# Binding a methionine-rich patch on COP9 signalosome subunit 7

The site on the PCI domain of Schizosaccharomyces pombe COP9 signalosome complex subunit 7 posed a mixed chemical problem. A helix displayed flexible, nonpolar methionines, a neighboring strand offered backbone hydrogen bonds, and charged and amide side chains lay around both. A binder had to cover the greasy surface without stranding the polar groups away from water.

Target sequence: MEEKISQAIDDPNVFCFQELWIECQEVQKSQPIDSAVLRTLEIFCRGDIRDASSEWNELRFKKLRLLTLIDLANRHVGSSVSFETILVHLQLDRLPPSDPTFTVEYYIMQAMMNQILVGKINAKTQTLHVSWALE

Starting minibinder, 82 residues: SDELLRRVEDLMSRFELADEPDDDPETREIKRRFRERWLALFEAYLKELVERAAGTPAAEAVARTARRAGELFKEELEAQGS

Here is the predicted structure of the unmutated complex.
Amino acid sequence: MEEKISQAIDDPNVFCFQELWIECQEVQKSQPIDSAVLRTLEIFCRGDIRDASSEWNELRFKKLRLLTLIDLANRHVGSSVSFETILVHLQLDRLPPSDPTFTVEYYIMQAMMNQILVGKINAKTQTLHVSWALE
Amino acid sequence: SDELLRRVEDLMSRFELADEPDDDPETREIKRRFRERWLALFEAYLKELVERAAGTPAAEAVARTARRAGELFKEELEAQGS
Repeated sequence: MEEKISQAIDDPNVFCFQELWIECQEVQKSQPIDSAVLRTLEIFCRGDIRDASSEWNELRFKKLRLLTLIDLANRHVGSSVSFETILVHLQLDRLPPSDPTFTVEYYIMQAMMNQILVGKINAKTQTLHVSWALE
Repeated sequence: SDELLRRVEDLMSRFELADEPDDDPETREIKRRFRERWLALFEAYLKELVERAAGTPAAEAVARTARRAGELFKEELEAQGS
């Protein structure tokens, strides 16, 4: 179970963790699961970047920021959200903007290319209009 | 094989970056800078994709498709700035 959890978290094509979380709750009734591993899965299932551990590698930080964008997008389906709101919500506002992975546009690009966000960018207003996001 | 190119076409439909006749100079500059950043981010995405495919049977096909996708994306963004 613990290896299955880590593989899912680190898989660049996996963005949904609810079924794995439910499975882990059942397995935990008969087999102990490491509490740190369960906490990480909980964060990826129901948490966001505010819950990130300082000990994670950069790939896990990037993925949780991506999922945090998706959570924000789901609250704005049918409307728009400013890049400034996204920047602050993803905790990018204190990171050096010279690194492309610390930009709002990077996470929007990643979400669209992974087909977990459908929307439109307005460069003039610096806004994202959200049509759909992965639940 | 053509999944990456399909995603490029979909991505190109998702932004309003083209210059319009009544855009003022500041708006044209904002759009121009965004197109440059957007292209750079897409090229970084393609590089990551090629790196993930390295050492697999698909490596050469992914690299070839990524090159074509990058060229198509760049051409489309340049057309929007005319």

All structures and binding outcomes here were computed, and none was measured. Each mutant was built on the running best, initially the starting design, and compared with it.

## Y45V

Binder Tyr45, in helix 2, rested against target Met113. In the Y45V mutant, the predicted interaction with the target was weakened, and the change was dropped. Val45 touched target Tyr106, Met109 and Gln110 but no longer Met113, and binder Glu16 lost its backbone hydrogen bond with target Ile121. A short, β-branched side chain may have lacked the reach for this position.

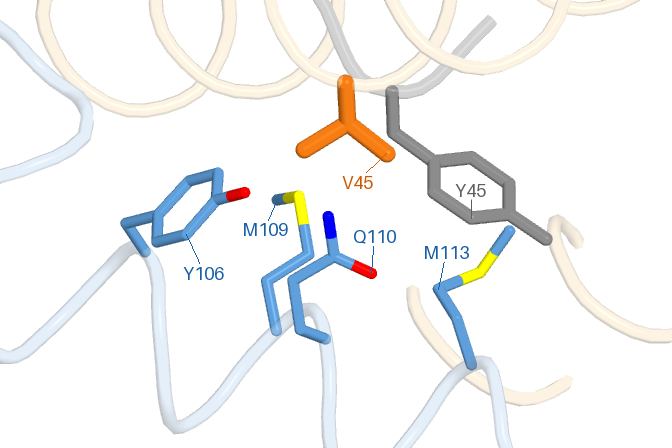
Y45V with target Tyr106, Met109, Gln110 and Met113, showing the old side chain in gray, the new one in orange and target residues in blue. Throughout, dashed lines are the polar contacts of just the one model drawn; a bond that most other predictions lack is treated as absent in the text.

## R37D

Binder Arg37, in helix 2, formed a salt bridge with target Glu105. The effect of R37D on predicted binding was neutral, and arginine stayed. Asp37 had no lasting contact with the target. Since even charge reversal was tolerated, the bridge probably contributed little, as is common for ion pairs that compete with water.

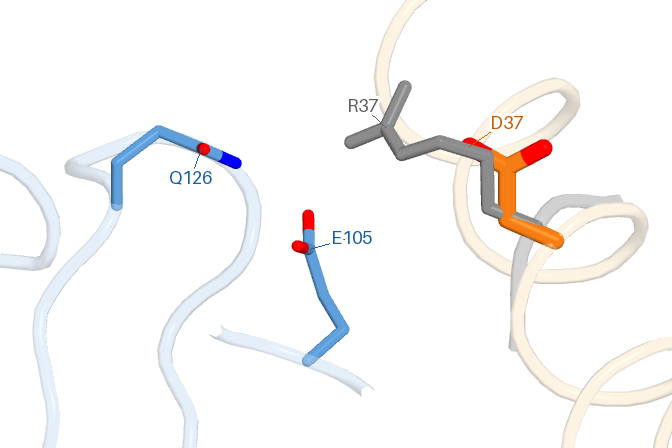
R37D beside target Glu105 and Gln126.

## F42W

Binder Phe42, in helix 2, lay against target Met109 and Met113. F42W weakened modelled binding to the target and was not kept. Trp42 reached both methionines, but in helix 1 binder Arg7 lost its hydrogen bond to target Gln115, and binder Leu11 and Arg14 parted from target Met109 and Met112, respectively. Although other contacts formed, the larger ring may have nudged that helix out of place.

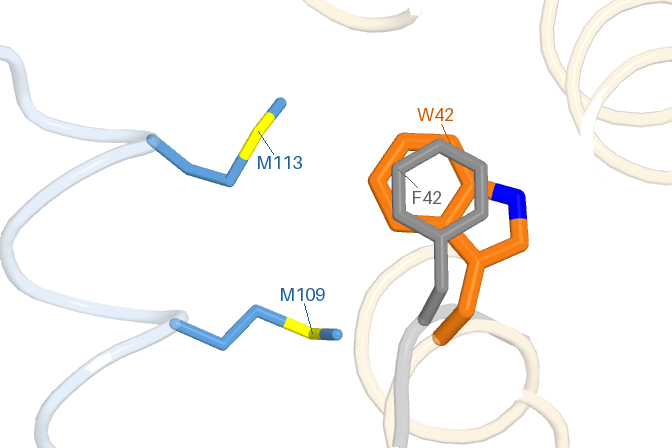
F42W with target Met109 and Met113.

## S13Y

Binder Ser13, in helix 1, only grazed target Lys120. With S13Y, the binder was predicted to bind slightly less tightly, so serine remained. Tyr13 found no steady partner. Binder Phe15 gained contacts while binder Arg7, Leu11 and Arg14 lost some, suggesting a small, indirect cost from rearrangement.

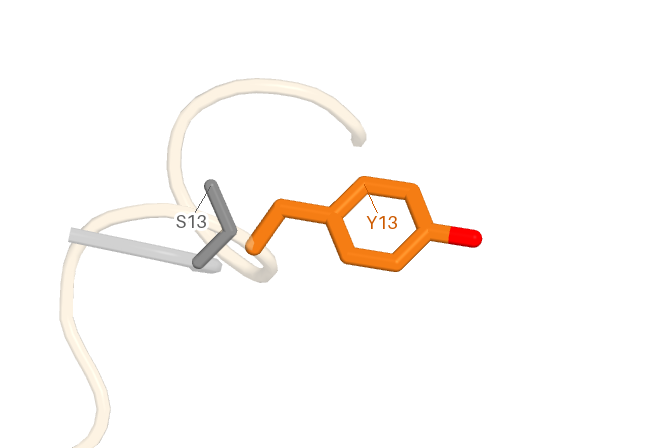
S13Y, with no target residue near enough to be drawn.

## W38L

Binder Trp38, in helix 2, spanned target Glu105, Met109 and Ile121. In the W38L mutant, the computed interaction was preserved, and the running best kept tryptophan. Leu38 made no persistent target contact, but binder Leu41 and Tyr45 both picked up target Met109. These neighbors may have compensated for the missing ring.

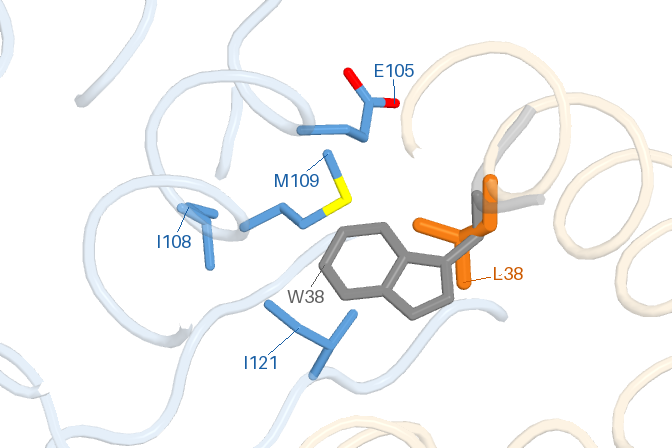
W38L among target Glu105, Ile108, Met109 and Ile121.

## F15L

Binder Phe15, in the loop after helix 1, made only glancing contact with target Ile121. The effect of F15L on predicted binding was favorable, and this mutant became the running best. Leu15 settled against that isoleucine, perhaps because a smaller aliphatic group fitted beside the strand better than a flat ring. Elsewhere, binder Glu48 gained a salt bridge with target Lys62, while binder Glu16 lost its backbone hydrogen bond to the strand.

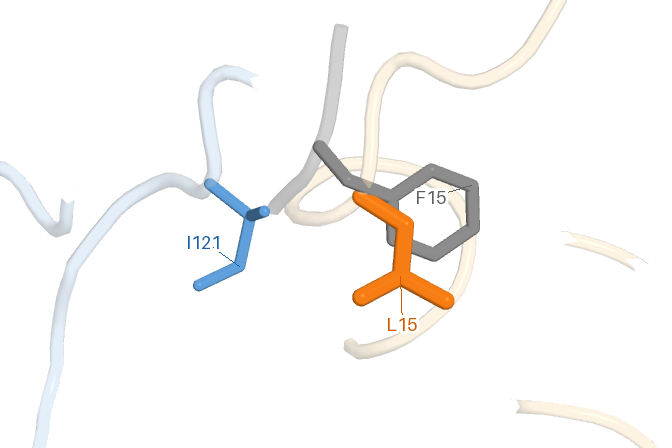
F15L next to target Ile121.

## Y45Q

Binder Tyr45 now touched both Met109 and Met113 of the target. Y45Q weakened predicted binding and was discarded. Gln45 merely brushed those methionines and target Gln110. Its polar amide was probably a poor substitute for a broad nonpolar surface.

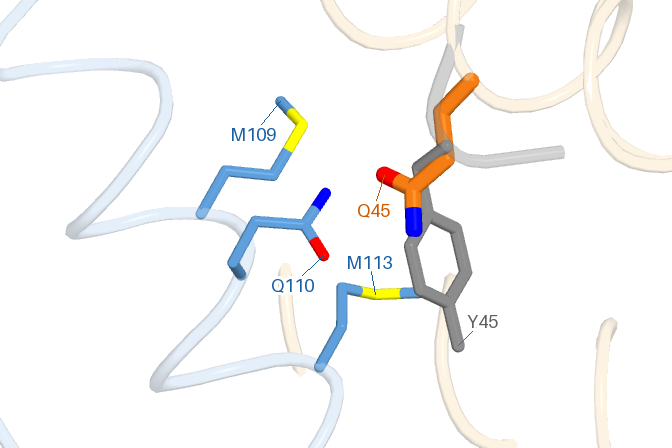
Y45Q with target Met109, Gln110 and Met113.

## Y45F

This change removed only the hydroxyl from binder Tyr45, which lay on target Met109 and Met113. With Y45F, the modelled binder appeared to bind less tightly, and tyrosine was retained. Phe45 kept both methionines and added target Gln110, so the local contacts did not explain the result. Binder Leu15 did lose target Ile121, which might reflect a shift in how the binder sat.

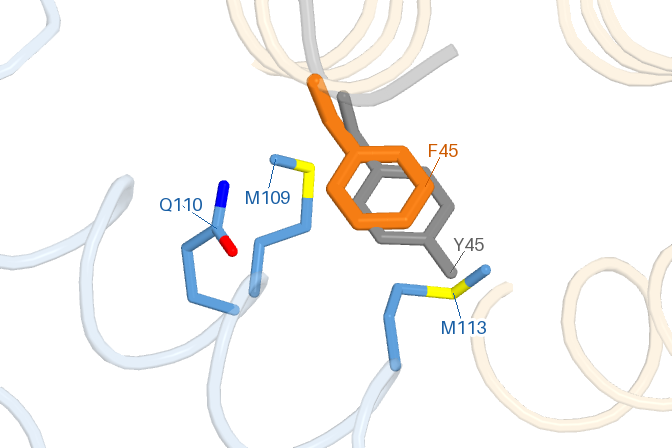
Y45F beside target Met109, Gln110 and Met113.

## F34S

In the running best, binder Phe34 of helix 2 contacted target Phe83, Ala123 and Gln126. In the F34S mutant, the predicted interaction was strengthened, and the change was carried forward with F15L. Ser34 only skimmed target Ala123, binder Ile30 gained target Lys124, and binder Leu15 lost target Ile121. These contacts gave no clear reason for the gain, though the ring may have crowded a partly polar edge of the site.

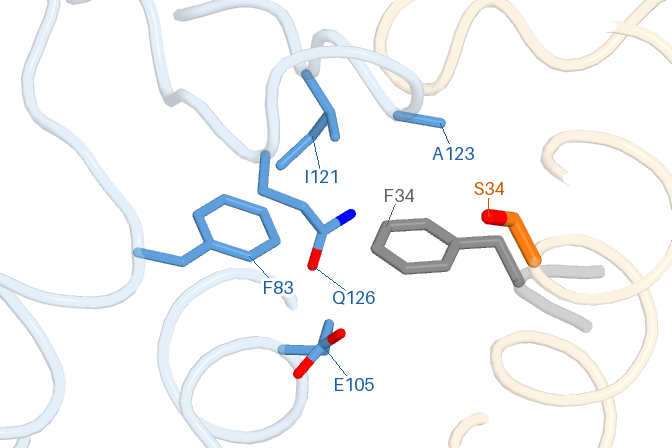
F34S with target Phe83, Glu105, Ile121, Ala123 and Gln126.

## Y45L

In F15L+F34S, binder Tyr45 covered target Met109, Gln110 and Met113. The effect of Y45L on computed binding was neutral, and the running best stood. Leu45 held the same partners, while binder Leu11 and Leu15 regained target Met109 and Ile121, respectively.

Neither the ring nor the hydroxyl therefore seemed essential in this background. Valine, glutamine and phenylalanine had been tried in earlier backgrounds, so either side-chain fit or the surrounding changes could have set leucine apart.

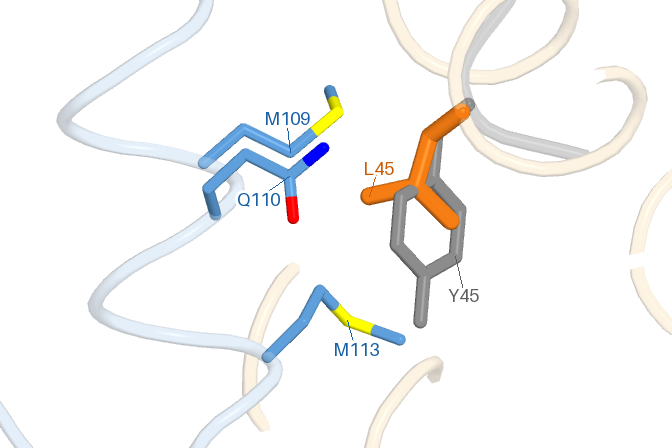
Y45L against target Met109, Gln110 and Met113.

## L41A

Binder Leu41, in helix 2, sat against target Pro100, Glu105, Tyr106 and Met109. L41A strengthened predicted binding and joined the running best. Ala41 kept only target Glu105 and Tyr106. However, binder Leu11 reached target Met109, binder Leu15 reached target Ile121, and binder Arg14 hydrogen-bonded to the backbone of target Gly119. Binder Arg14 and Ile30 gave up some packing, but on balance the small methyl group may have let the binder seat more comfortably.

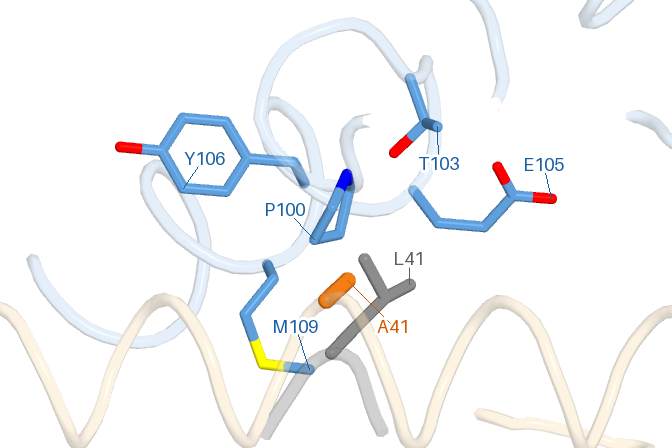
L41A among target Pro100, Thr103, Glu105, Tyr106 and Met109.

## R7S

Binder Arg7, in helix 1, lay along target Met113 and Gln115, hydrogen-bonding to the methionine's backbone and to the glutamine. With R7S, the binder was predicted to bind about as tightly, and the change was not adopted. Ser7 still touched target Met113 but made neither hydrogen bond. Those bonds may have been worth little more than the bonds to water that they replaced.

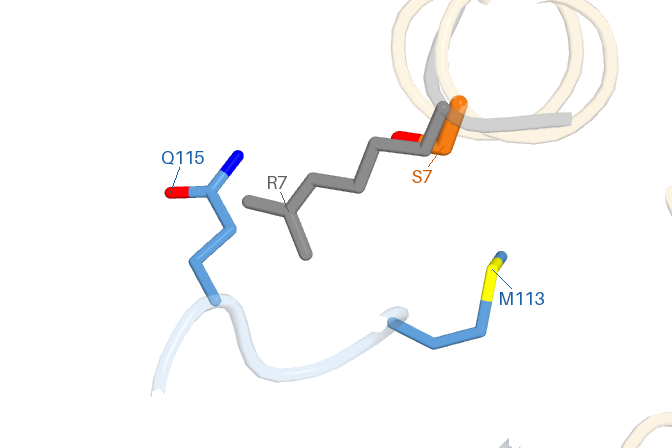
R7S with target Met113 and Gln115.

## F42M

Binder Phe42 now leaned on target Met109 alone. In the F42M mutant, the modelled interaction was preserved, and phenylalanine stayed. Met42 kept the same partner, which binder Ala41 also reached. A flexible nonpolar chain of similar size apparently fitted where the bulkier tryptophan had been unfavorable in the starting design.

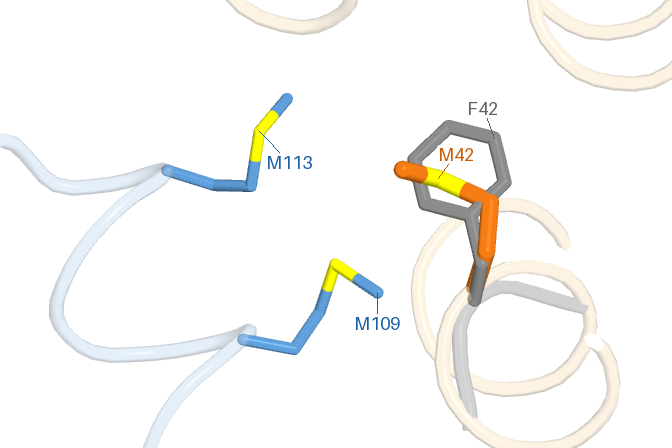
F42M beside target Met109 and Met113.

## I30F

Binder Ile30, in helix 2, scarcely reached target Ala123 and Lys124. The effect of I30F on predicted binding was neutral, so it was not carried forward. Phe30 lay against target Lys124 and Gln126, but binder Thr27 lost its contact with that lysine and binder Ser34 its hydrogen bond to that glutamine. The gains and losses plausibly cancelled.

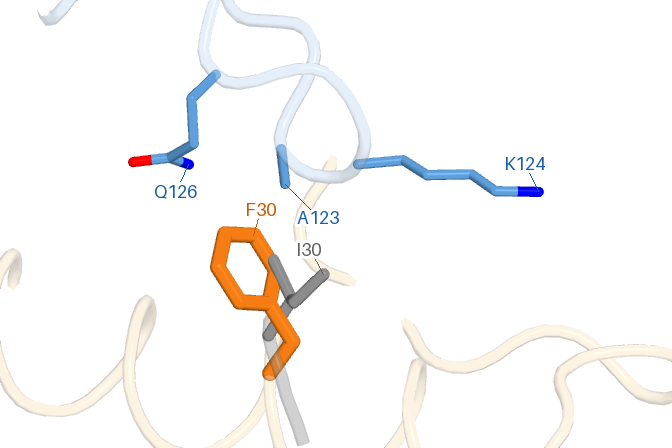
I30F with target Ala123, Lys124 and Gln126.

## L4W

Binder Leu4, early in helix 1, had marginal contact with target Met113. L4W left computed binding essentially unchanged, and leucine was kept. Trp4 rested on that methionine without altering other contacts. Extra surface at this fringe probably remained too exposed to matter.

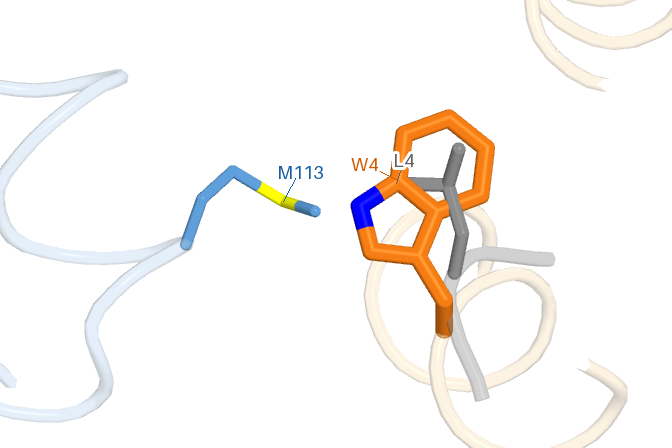
L4W next to target Met113.

## F15L+F34S+L41A and the preferences of the site

The best design overall carried F15L+F34S+L41A. It was predicted to bind far better than the starting design, and its interface was modelled with confidence.

Final sequence: SDELLRRVEDLMSRLELADEPDDDPETREIKRRSRERWLAAFEAYLKELVERAAGTPAAEAVARTARRAGELFKEELEAQGS

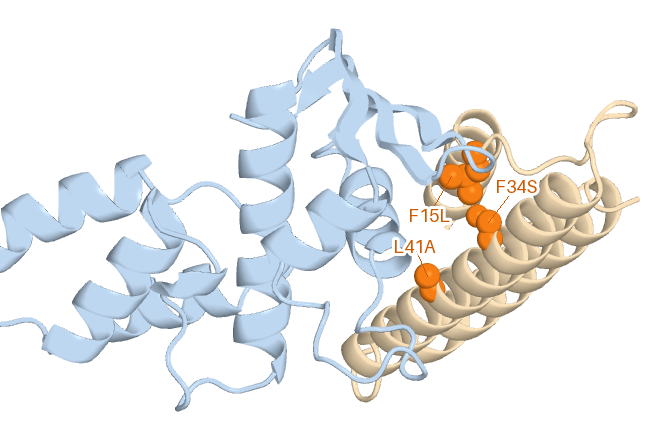
The whole final complex, with the target in pale blue, the binder in pale orange and the side chains changed by F15L+F34S+L41A as orange spheres.

The predictions favored a nonpolar cover over the target's methionines, supplied by binder Leu11, Trp38, Phe42 and Tyr45. Binder Arg14 paired with the backbone of target Ile121, and binder Glu48 engaged target Lys62, Tyr106 and Gln110. Binder positions 11, 14 and 48 were never varied, so their importance was inferred from contacts alone.

Every predicted gain came from a smaller binder side chain: leucine at 15 against target Ile121, serine at 34 near target Gln126, and alanine at 41 facing target Glu105 and Tyr106. Binder position 45 was selective, favoring tyrosine or, in the background tested, leucine. Position 42 accepted phenylalanine or methionine, and position 38 tolerated leucine in the starting design.

On the binder, the predictions argued against valine, glutamine or phenylalanine at 45, tryptophan at 42 and, mildly, tyrosine at 13. Aromatic rings at 4 or 30 brought no expected benefit, and the arginines at 7 and 37 were each replaceable. Overall, the models appeared to favor comfortable nonpolar packing over added bulk.